The target is a LamG domain-containing protein from Metabacillus fastidiosus, possibly a single domain of it: MVLHLTFDGTTNDSSGYGNNGTVINAVNISYDENEKVGEKAIKFNGTSQRGSVRIPASPSLSFTNEMSVSYWVRLDNHYGQLGDSPWYGSEGIHGIFVKGQEGNISNYIYTGSGRSDLGLSGGGISVDNPFAIDKWVHVAFTISGTHRKGYIDGELITTQEKTSHNFASSNGSGIDIGWLNSDWYPLNGALDDFRMYNKALSDMEVKALFDLGENN

The starting design is a 90-residue minibinder: MKYDPNSSEEERAKFAVPLSVFFEVDLLHAKRKKEVPEEEVKYLLELLVQLIEIAKDPDVKQFAQEQKEELIEVIRKFGFEHLLKDIEGA

This is the structural model for those sequences.
């Protein structure tokens, strides 16, 4: 584990690697006592004015072959925000994080038209609408040298065969949380217990992370 | 603000990641449908061509190429193979 943001009134990294986050446009971010894990969660207000947590690039966040991410998310609206975009109906897209800013690793949740999609760059999946408003949902995904796996509430929901990932661009520019670079796709909701790994977690390790949050 | 294909290269490049997310969502929608109007597939093709044009970073270019292959599968699935000539140079 190379990144762990508890969001208990701080964006500091609890992993021991010193990958501390900085709040961008703090007027658009707050801490919420309606948490999933610990004492607080971080809340994003869905504004186009960029409420985000910024983590600089570092050697410990420079991945080569494998990574995993795990977090709890609660959506406070079906829409992230109505923004100026080339596509009407994109307001249902919530940006969770982007690694590399220009990079190939972005994560989003879409909740438009009575369905949900869990997006990972180059391999979004449709799920039976698990992202109800005001409901905490555990999300994880793993990237290995052979496949990508997505998980909802500790359960494996997809395996996509992919023999390579280009991490080079994703390593150079750090991480933004609660937003997908530029003025598009703010998160309208909360995040808690955000974790990142330089390895592909097993199904059992993902289940253990979900069970930890459920027993809190 | 909307994407303008006639704006400067610098202004258009700001949309590379946002447009890649739009395209992925719309392509995922099309892949799940039993039937898709040709007009929706033509629109997906227009989005892809714009994404390929504005993607300057090698990793974003590789992503755009992977998405192109998935759109080709959608085109073949729904019998719109005459559209493949419009993407051969992209």
């Amino acid at each position: 584990m190379v990144l762990h943001l508890t969001f208990d009134g701080t964006t500091n990294d609890s992993s021991g690697y010193g990958n501390n986050g900085t709040v961008i446009n703090a007027v658009n971010i707050s801490y919420d006592e309606n948490e999933k894990v610990g004492e607080k969660a971080i809340k994003f207000n869905g504004t186009s004015q960029r409420g985000s947590v910024r983590i600089p690039a570092s050697p410990s966040l420079s991945f080569t072959n494998e990574m995993s991410v795990s977090y709890w998310v609660r959506l406070d609206n079906h829409y992230g925000q109505l923004g100026d975009s080339p596509w009407y109906g994109s307001e249902g897209i919530h940006g969770i994080f982007v690694k590399g800013q220009e990079g190939n690793i972005s994560n989003y949740i879409y909740t438009g038209s009575g369905r949900s999609d869990l997006g990972l760059s180059g391999g979004g999946i449709s799920v039976d609408n698990p992202f109800a408003i005001d409901k905490w949902v555990h999300v994880a995904f793993t990237i290995s040298g052979t496949h990508r796996k997505g998980y909802i509430d500790g359960e494996l929901i997809t395996t996509q065969e992919k023999t390579s990932h280009n991490f080079a661009s994703s390593n150079g520019s750090g991480i933004d949380i609660g937003w997908l670079n530029s003025d598009w796709y703010p998160l309208n909701g909360a995040l808690d217990d955000f974790r990142m790994y330089n390895k592909a977690l097993s199904d059992m390790e993902v289940k253990a992370l979900f069970d930890l949050g459920e027993n809190n | 603000m909307k994407y303008d294909p006639n704006s400067s290269e610098e202004e258009r490049a700001k949309f590379a990641v946002p447009l890649s997310v739009f395209f992925e969502v719309d392509l995922l929608h099309a892949k799940r449908k039993k039937e898709v109007p040709e007009e929706e597939v033509k629109y997906l093709l227009e989005l892809l061509v714009q994404l390929i044009e504005i993607a300057k970073d090698p990793d974003v270019k590789q992503f755009a190429q992977e998405q192109k292959e998935e759109l080709i599968e959608v085109i073949r699935k729904f019998g719109f193979e005459h559209l493949l000539k419009d993407i051969e140079g992209a």

The site is a set of strands bordered by loops. The binder's first helix lies across target Ile93, Tyr108 and Tyr110, reaching Trp184 and Tyr185 at one end and Asp117 at the other. Its third helix sits near target Ser121 and Lys162. Below, residues numbered 84 or higher belong to the target, and lower numbers to the binder. All structures and binding effects described here are computed predictions, not experimental measurements.

## Variant 1: Phe22 to Gln and Phe63 to Glu

Phe22, in the first helix, rests against target Trp87 and Ser90, while Phe63, in the third, lies on Ser121 and Gly122. Replacing both is predicted to strengthen binding. The binder shifts, the backbone of Gln22 hydrogen-bonds to Tyr185, and Glu63 hydrogen-bonds to the backbone of Gly123. Polar side chains may suit these loop edges, although the two contributions cannot be separated. Both edits are carried forward.

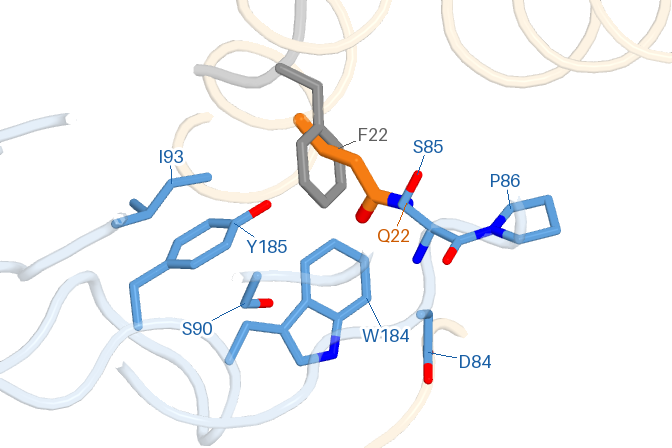
Phe22 to Gln near target Pro86, Ser90 and Tyr185, with the old side chain gray, the new one orange and target residues blue. Each close-up shows one of several predicted models, with close polar atoms joined by dashes; a bond that most other predictions lack is treated as absent in the text.

## Variant 2: Pro18 to His

Pro18, in the first helix, touches target Ser182 and Trp184, and its backbone hydrogen-bonds to Tyr185. Histidine here is expected to enhance affinity over the best design so far. It keeps the backbone bond, lies against Trp184 and Tyr185, and adds a side-chain hydrogen bond to Tyr185. Nearby, binder Arg12 gains a salt bridge to Glu102, and Lys14 settles against Trp179 and Asn181. A ring that can both pack and hydrogen-bond probably suits this aromatic loop, and removing proline may also steady the helix. His18 is kept.

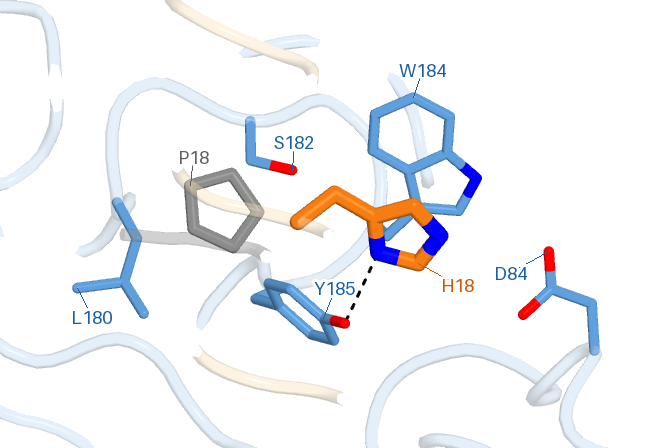
Pro18 to His beside target Ser182, Trp184 and Tyr185.

## Variant 3: Asp26 to Ser and Lys56 to Arg

Asp26, in the first helix, hydrogen-bonds to target Ser85 and touches Tyr88. Lys56, in a loop, bonds to Glu102 through its backbone. The predicted effect of the pair is positive. Ser26 retains only the Tyr88 contact, and Arg56 makes the same backbone bond as lysine, so the contacts do not explain the gain. Both edits join the best design so far.

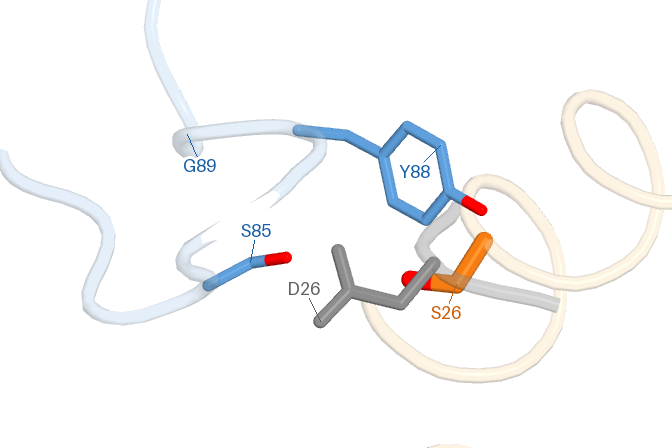
Asp26 to Ser beside target Ser85, Tyr88 and Gly89.

## Variant 4: Glu66 to Ile

Glu66, in the third helix, forms a salt bridge with target Lys162. With isoleucine, predicted binding is essentially unchanged. Ile66 makes no lasting contact, which suggests that the bridge contributes little, as is common for charge pairs exposed to water. Glu66 stays.

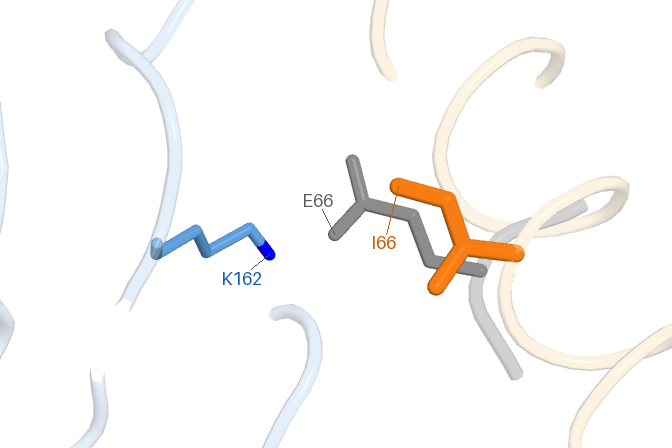
Glu66 to Ile near target Lys162.

## Variant 5: Met1 to Phe and Val21 to Leu

Met1, at the binder's tip, has no steady partner, whereas Val21, in the first helix, nestles among target Ile93, Tyr108 and Tyr185. This variant is predicted to weaken binding greatly. Phe1 reaches Asp84, and Leu21 keeps both tyrosines but loses Ile93. Leucine may fit the space less well than the shorter valine, though Phe1 could share the blame. Neither edit is kept.

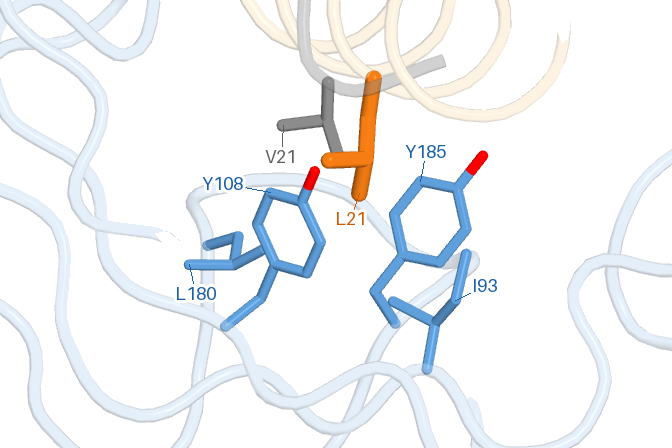
Val21 to Leu among target Ile93, Tyr108, Leu180 and Tyr185.

## Variant 6: Ala30 to Lys

Ala30, in the first helix, makes no consistent contact with the target. Lysine is expected to reduce affinity. It only grazes Tyr88, and binder Tyr43 loses its contact with Trp87. The long side chain may disturb how the binder meets this loop while offering little in return. Alanine remains.

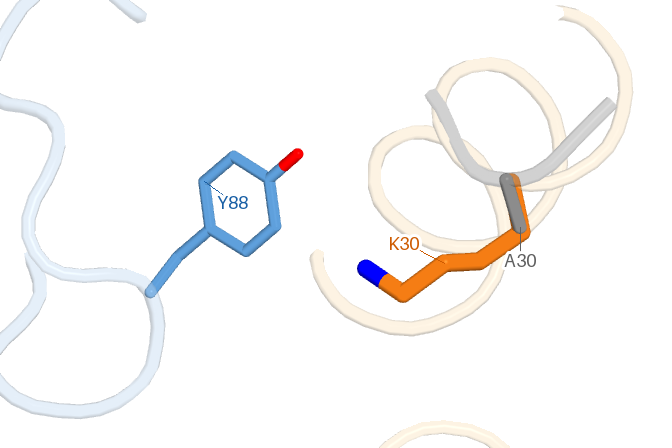
Ala30 to Lys near target Tyr88.

## Variant 7: Asp59 to Arg and Glu66 to Arg

In the third helix, Asp59 brushes target Asn104 and Asn166, and Glu66 pairs with Lys162. Reversing both charges leaves predicted affinity about where it was. Arg59 hydrogen-bonds to His165 and the backbones of Asn104 and Ser121, and leans on Phe167. Arg66 bonds to the Gly122 backbone but puts a positive charge near Lys162. Gains and losses may cancel, or this edge may simply matter little. The edits are set aside.

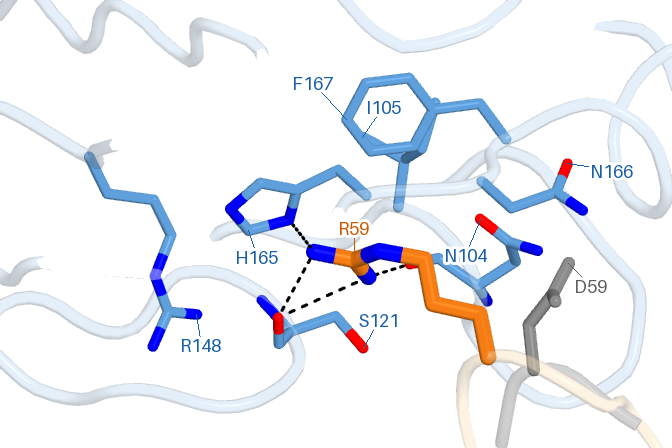
Asp59 to Arg near target Asn104, Ser121, His165 and Phe167.

## Variant 8: Asp59 to Tyr

This edit alters only Asp59, with its light touch on target Asn104 and Asn166. The predicted effect is neutral. Tyr59 lies against Asn104, His165 and Asn166 and hydrogen-bonds to Arg148 and His165, while binder Glu63 loses a salt bridge to Arg148. The new bonds may largely replace bonds to water, giving little net benefit. Asp59 stays.

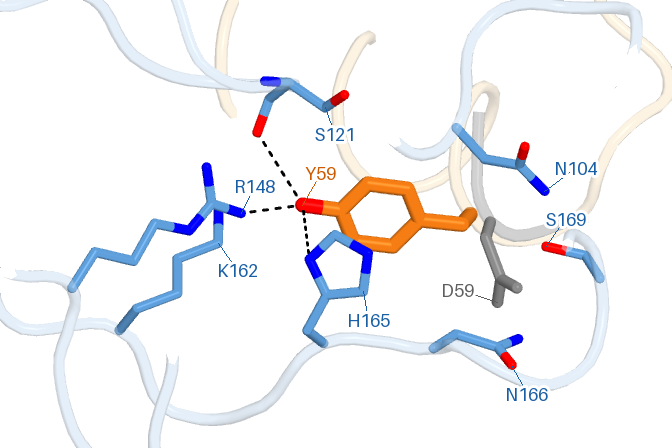
Asp59 to Tyr near target Asn104, Arg148, His165 and Asn166.

## Variant 9: Val21 to Tyr and Glu24 to Thr

Val21 sits against target Ile93, Tyr108 and Tyr185. One helical turn away, Glu24 touches Tyr108 and hydrogen-bonds to it and to the backbones of Gly122 and Gly123. Changing both is expected to reduce affinity sharply, and no reliable bound arrangement emerges. Tyrosine may be too bulky, and threonine too short to reach the glutamate's partners; either could account for the result. Both edits are dropped.

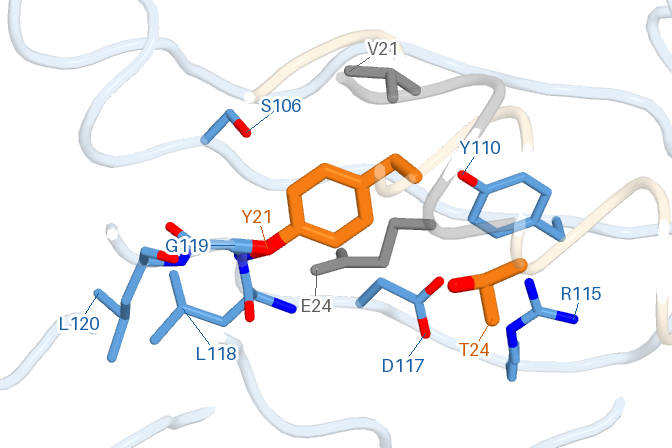
Val21 to Tyr and Glu24 to Thr, shown with target Ser106, Tyr110, Asp117 and Leu120.

## Variant 10: His18 to Phe and Ala30 to Gly

His18 lies against target Trp184 and Tyr185 and hydrogen-bonds to the latter, while Ala30 has no regular partner. The predicted effect is strongly negative, and the binder cannot be placed with confidence. Phenylalanine lacks histidine's hydrogen-bonding atoms, and glycine tends to loosen helices, so either edit might be responsible. The best design so far stands.

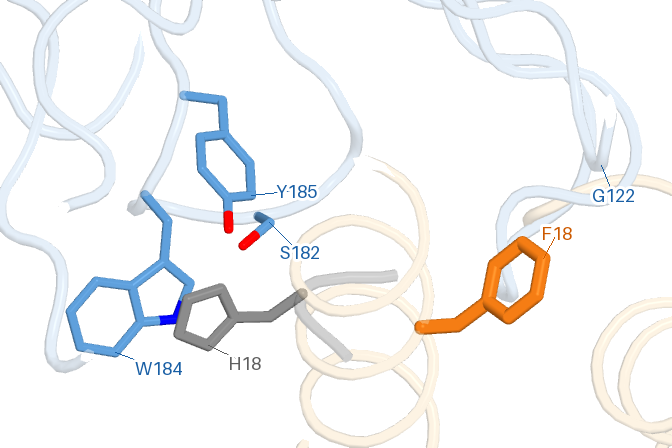
His18 to Phe, with the variant laid onto the earlier design's pose, near target Ser182, Trp184 and Tyr185.

## Variant 11: His18 to Pro and Glu63 to Phe

These edits restore two starting residues. His18 contacts target Trp184 and Tyr185, and Glu63 touches Ser121 and pairs with Arg148. Together the reversions are predicted to weaken binding substantially. The binder shifts, Pro18 touches both aromatic residues without a hydrogen bond, Phe63 finds no stable contact, and binder Arg12 loses its bridge to Glu102. This agrees with the predicted benefit of histidine in variant 2, though position 63 may also contribute. His18 and Glu63 remain.

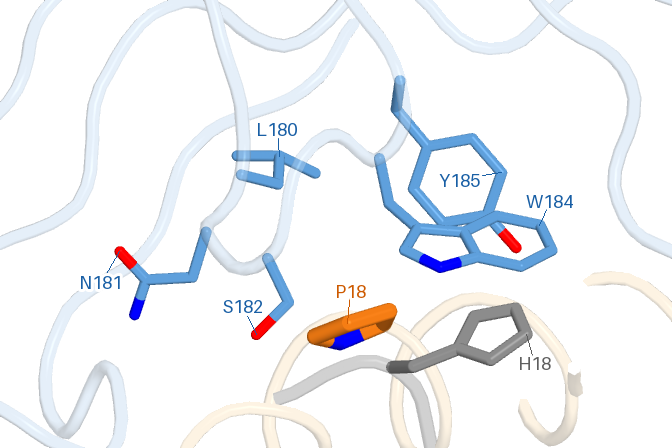
His18 to Pro beside target Ser182, Trp184 and Tyr185.

## Variant 12: Lys14 to Leu and Arg32 to Tyr

Toward one end of the first helix, Lys14 lies on target Trp179 and Asn181. Toward the other, Arg32 forms a salt bridge with Asp117 and a hydrogen bond with Ser126, despite the nearby positive Arg115. Expected affinity falls with these edits. Leu14 keeps only Asn181, and Tyr32 merely touches Ser126. Losing the Trp179 contact, the polar bonds or both is the likely cause. Neither edit is adopted.

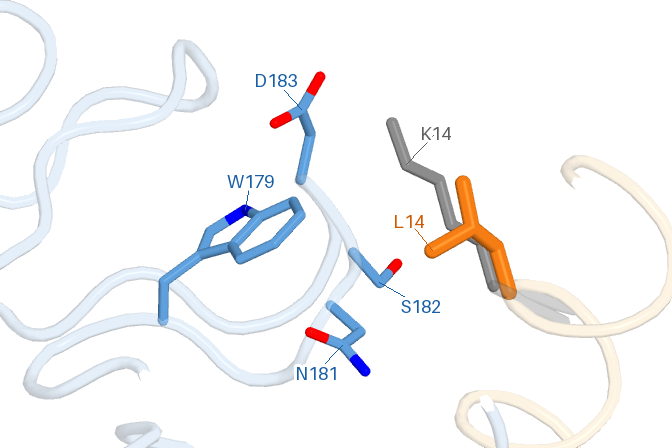
Lys14 to Leu near target Trp179, Asn181 and Asp183.

## Variant 13: Glu63 to Leu

Glu63 rests on target Ser121 and bridges to Arg148. Leucine makes no appreciable difference to predicted binding. It lies against Ser121 and Gly122, so modest packing can apparently stand in for the charge pair. Glu63 is retained.

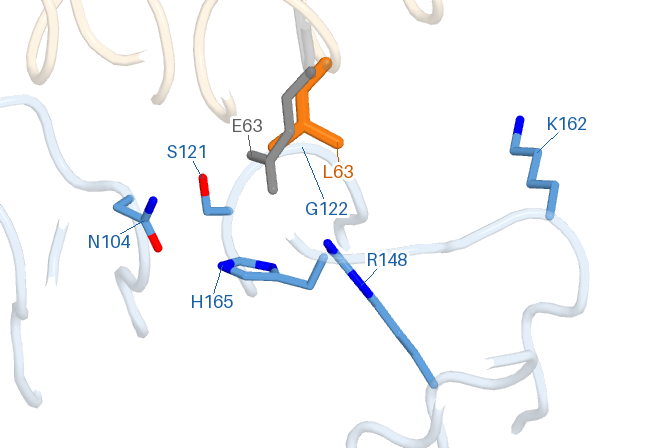
Glu63 to Leu near target Ser121, Gly122 and Arg148.

## Variant 14: Glu24 to Ile

Glu24 hydrogen-bonds to target Tyr108 and the backbones of Gly122 and Gly123. Isoleucine alone is predicted to weaken binding severely, leaving no dependable model of the complex. Its hydrocarbon side chain cannot accept hydrogen bonds, so the glutamate's network probably anchors the helix. Losing that network could also be enough to explain variant 9. Glu24 stays.

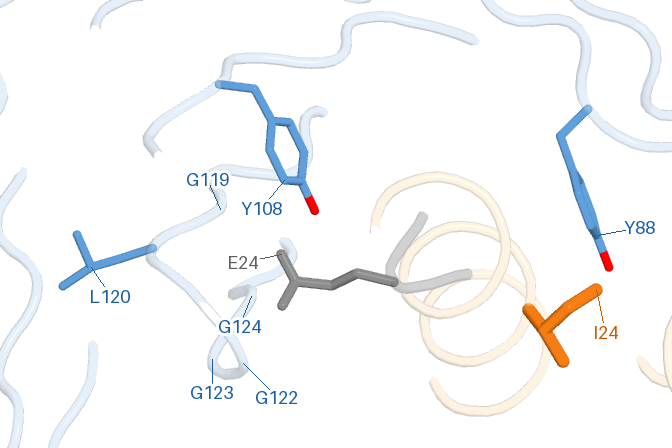
Glu24 to Ile, with the variant laid onto the earlier design's pose, near target Tyr108, Gly122 and Gly123.

## Variant 15: Val21 to Phe and Ser26 to Met

Val21 contacts target Ile93, Tyr108 and Tyr185, and Ser26 touches Tyr88. Enlarging both is expected to reduce affinity greatly. Phe21 keeps the tyrosines and reaches Ser106 and Leu180 but loses Ile93, while Met26 spreads across Trp87 and Tyr88. As with leucine, extra bulk at position 21 may keep the helix from seating properly, though Met26 cannot be ruled out. Both edits are discarded.

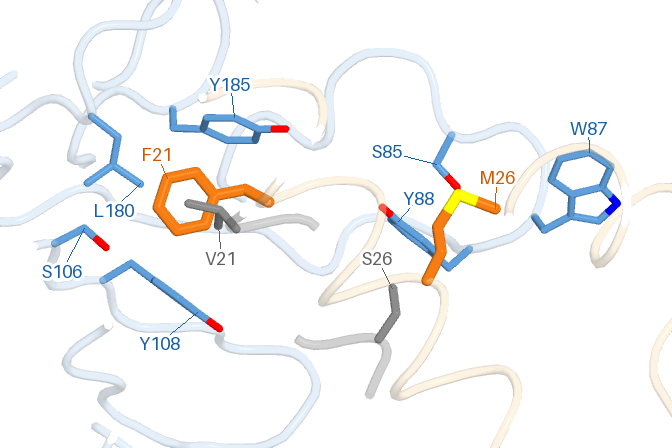
Val21 to Phe and Ser26 to Met, with target Trp87, Tyr88, Tyr108, Leu180 and Tyr185.

## The final design

The best design overall is variant 3: MKYDPNSSEEERAKFAVHLSVQFEVSLLHAKRKKEVPEEEVKYLLELLVQLIEIARDPDVKQEAQEQKEELIEVIRKFGFEHLLKDIEGA

It carries Pro18 to His, Phe22 to Gln, Asp26 to Ser, Lys56 to Arg and Phe63 to Glu. It is predicted to bind far more strongly than the starting design, and its interface is modelled with confidence.

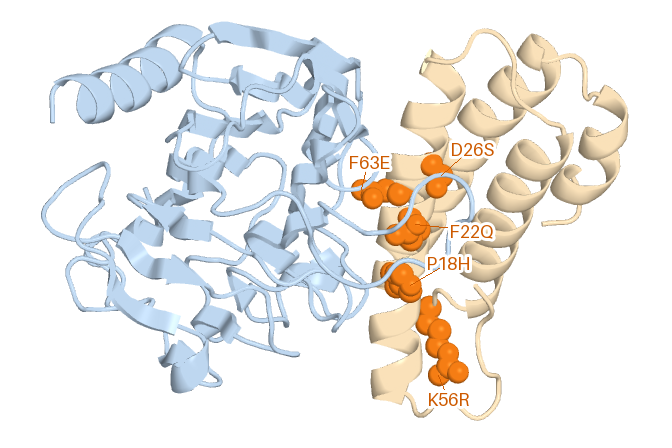
The final complex, with the target pale blue, the binder pale orange and side chains that differ from the start as orange spheres.

## What this target wants from a binder

The predictions favor an interface carried by the first helix. The clearest evidence supports glutamate at position 24, bonding to target Tyr108 and the Gly122–Gly123 backbone, and histidine at 18, packing and hydrogen-bonding at Trp184 and Tyr185. A compact valine at 21, against Ile93 and the tyrosines, also appears important, although every larger replacement comes with a second edit. Paired edits likewise support Gln22, Ser26 and Arg56, and favor keeping Lys14 by Trp179 and Arg32 by Asp117.

The third helix is more tolerant: glutamate or leucine serves at 63, and the edits tried at 59 and 66 bring no predicted gain. The predictions argue against a hydrophobic residue at 24, proline at 18, lysine at 30 and, less certainly, added bulk at 21.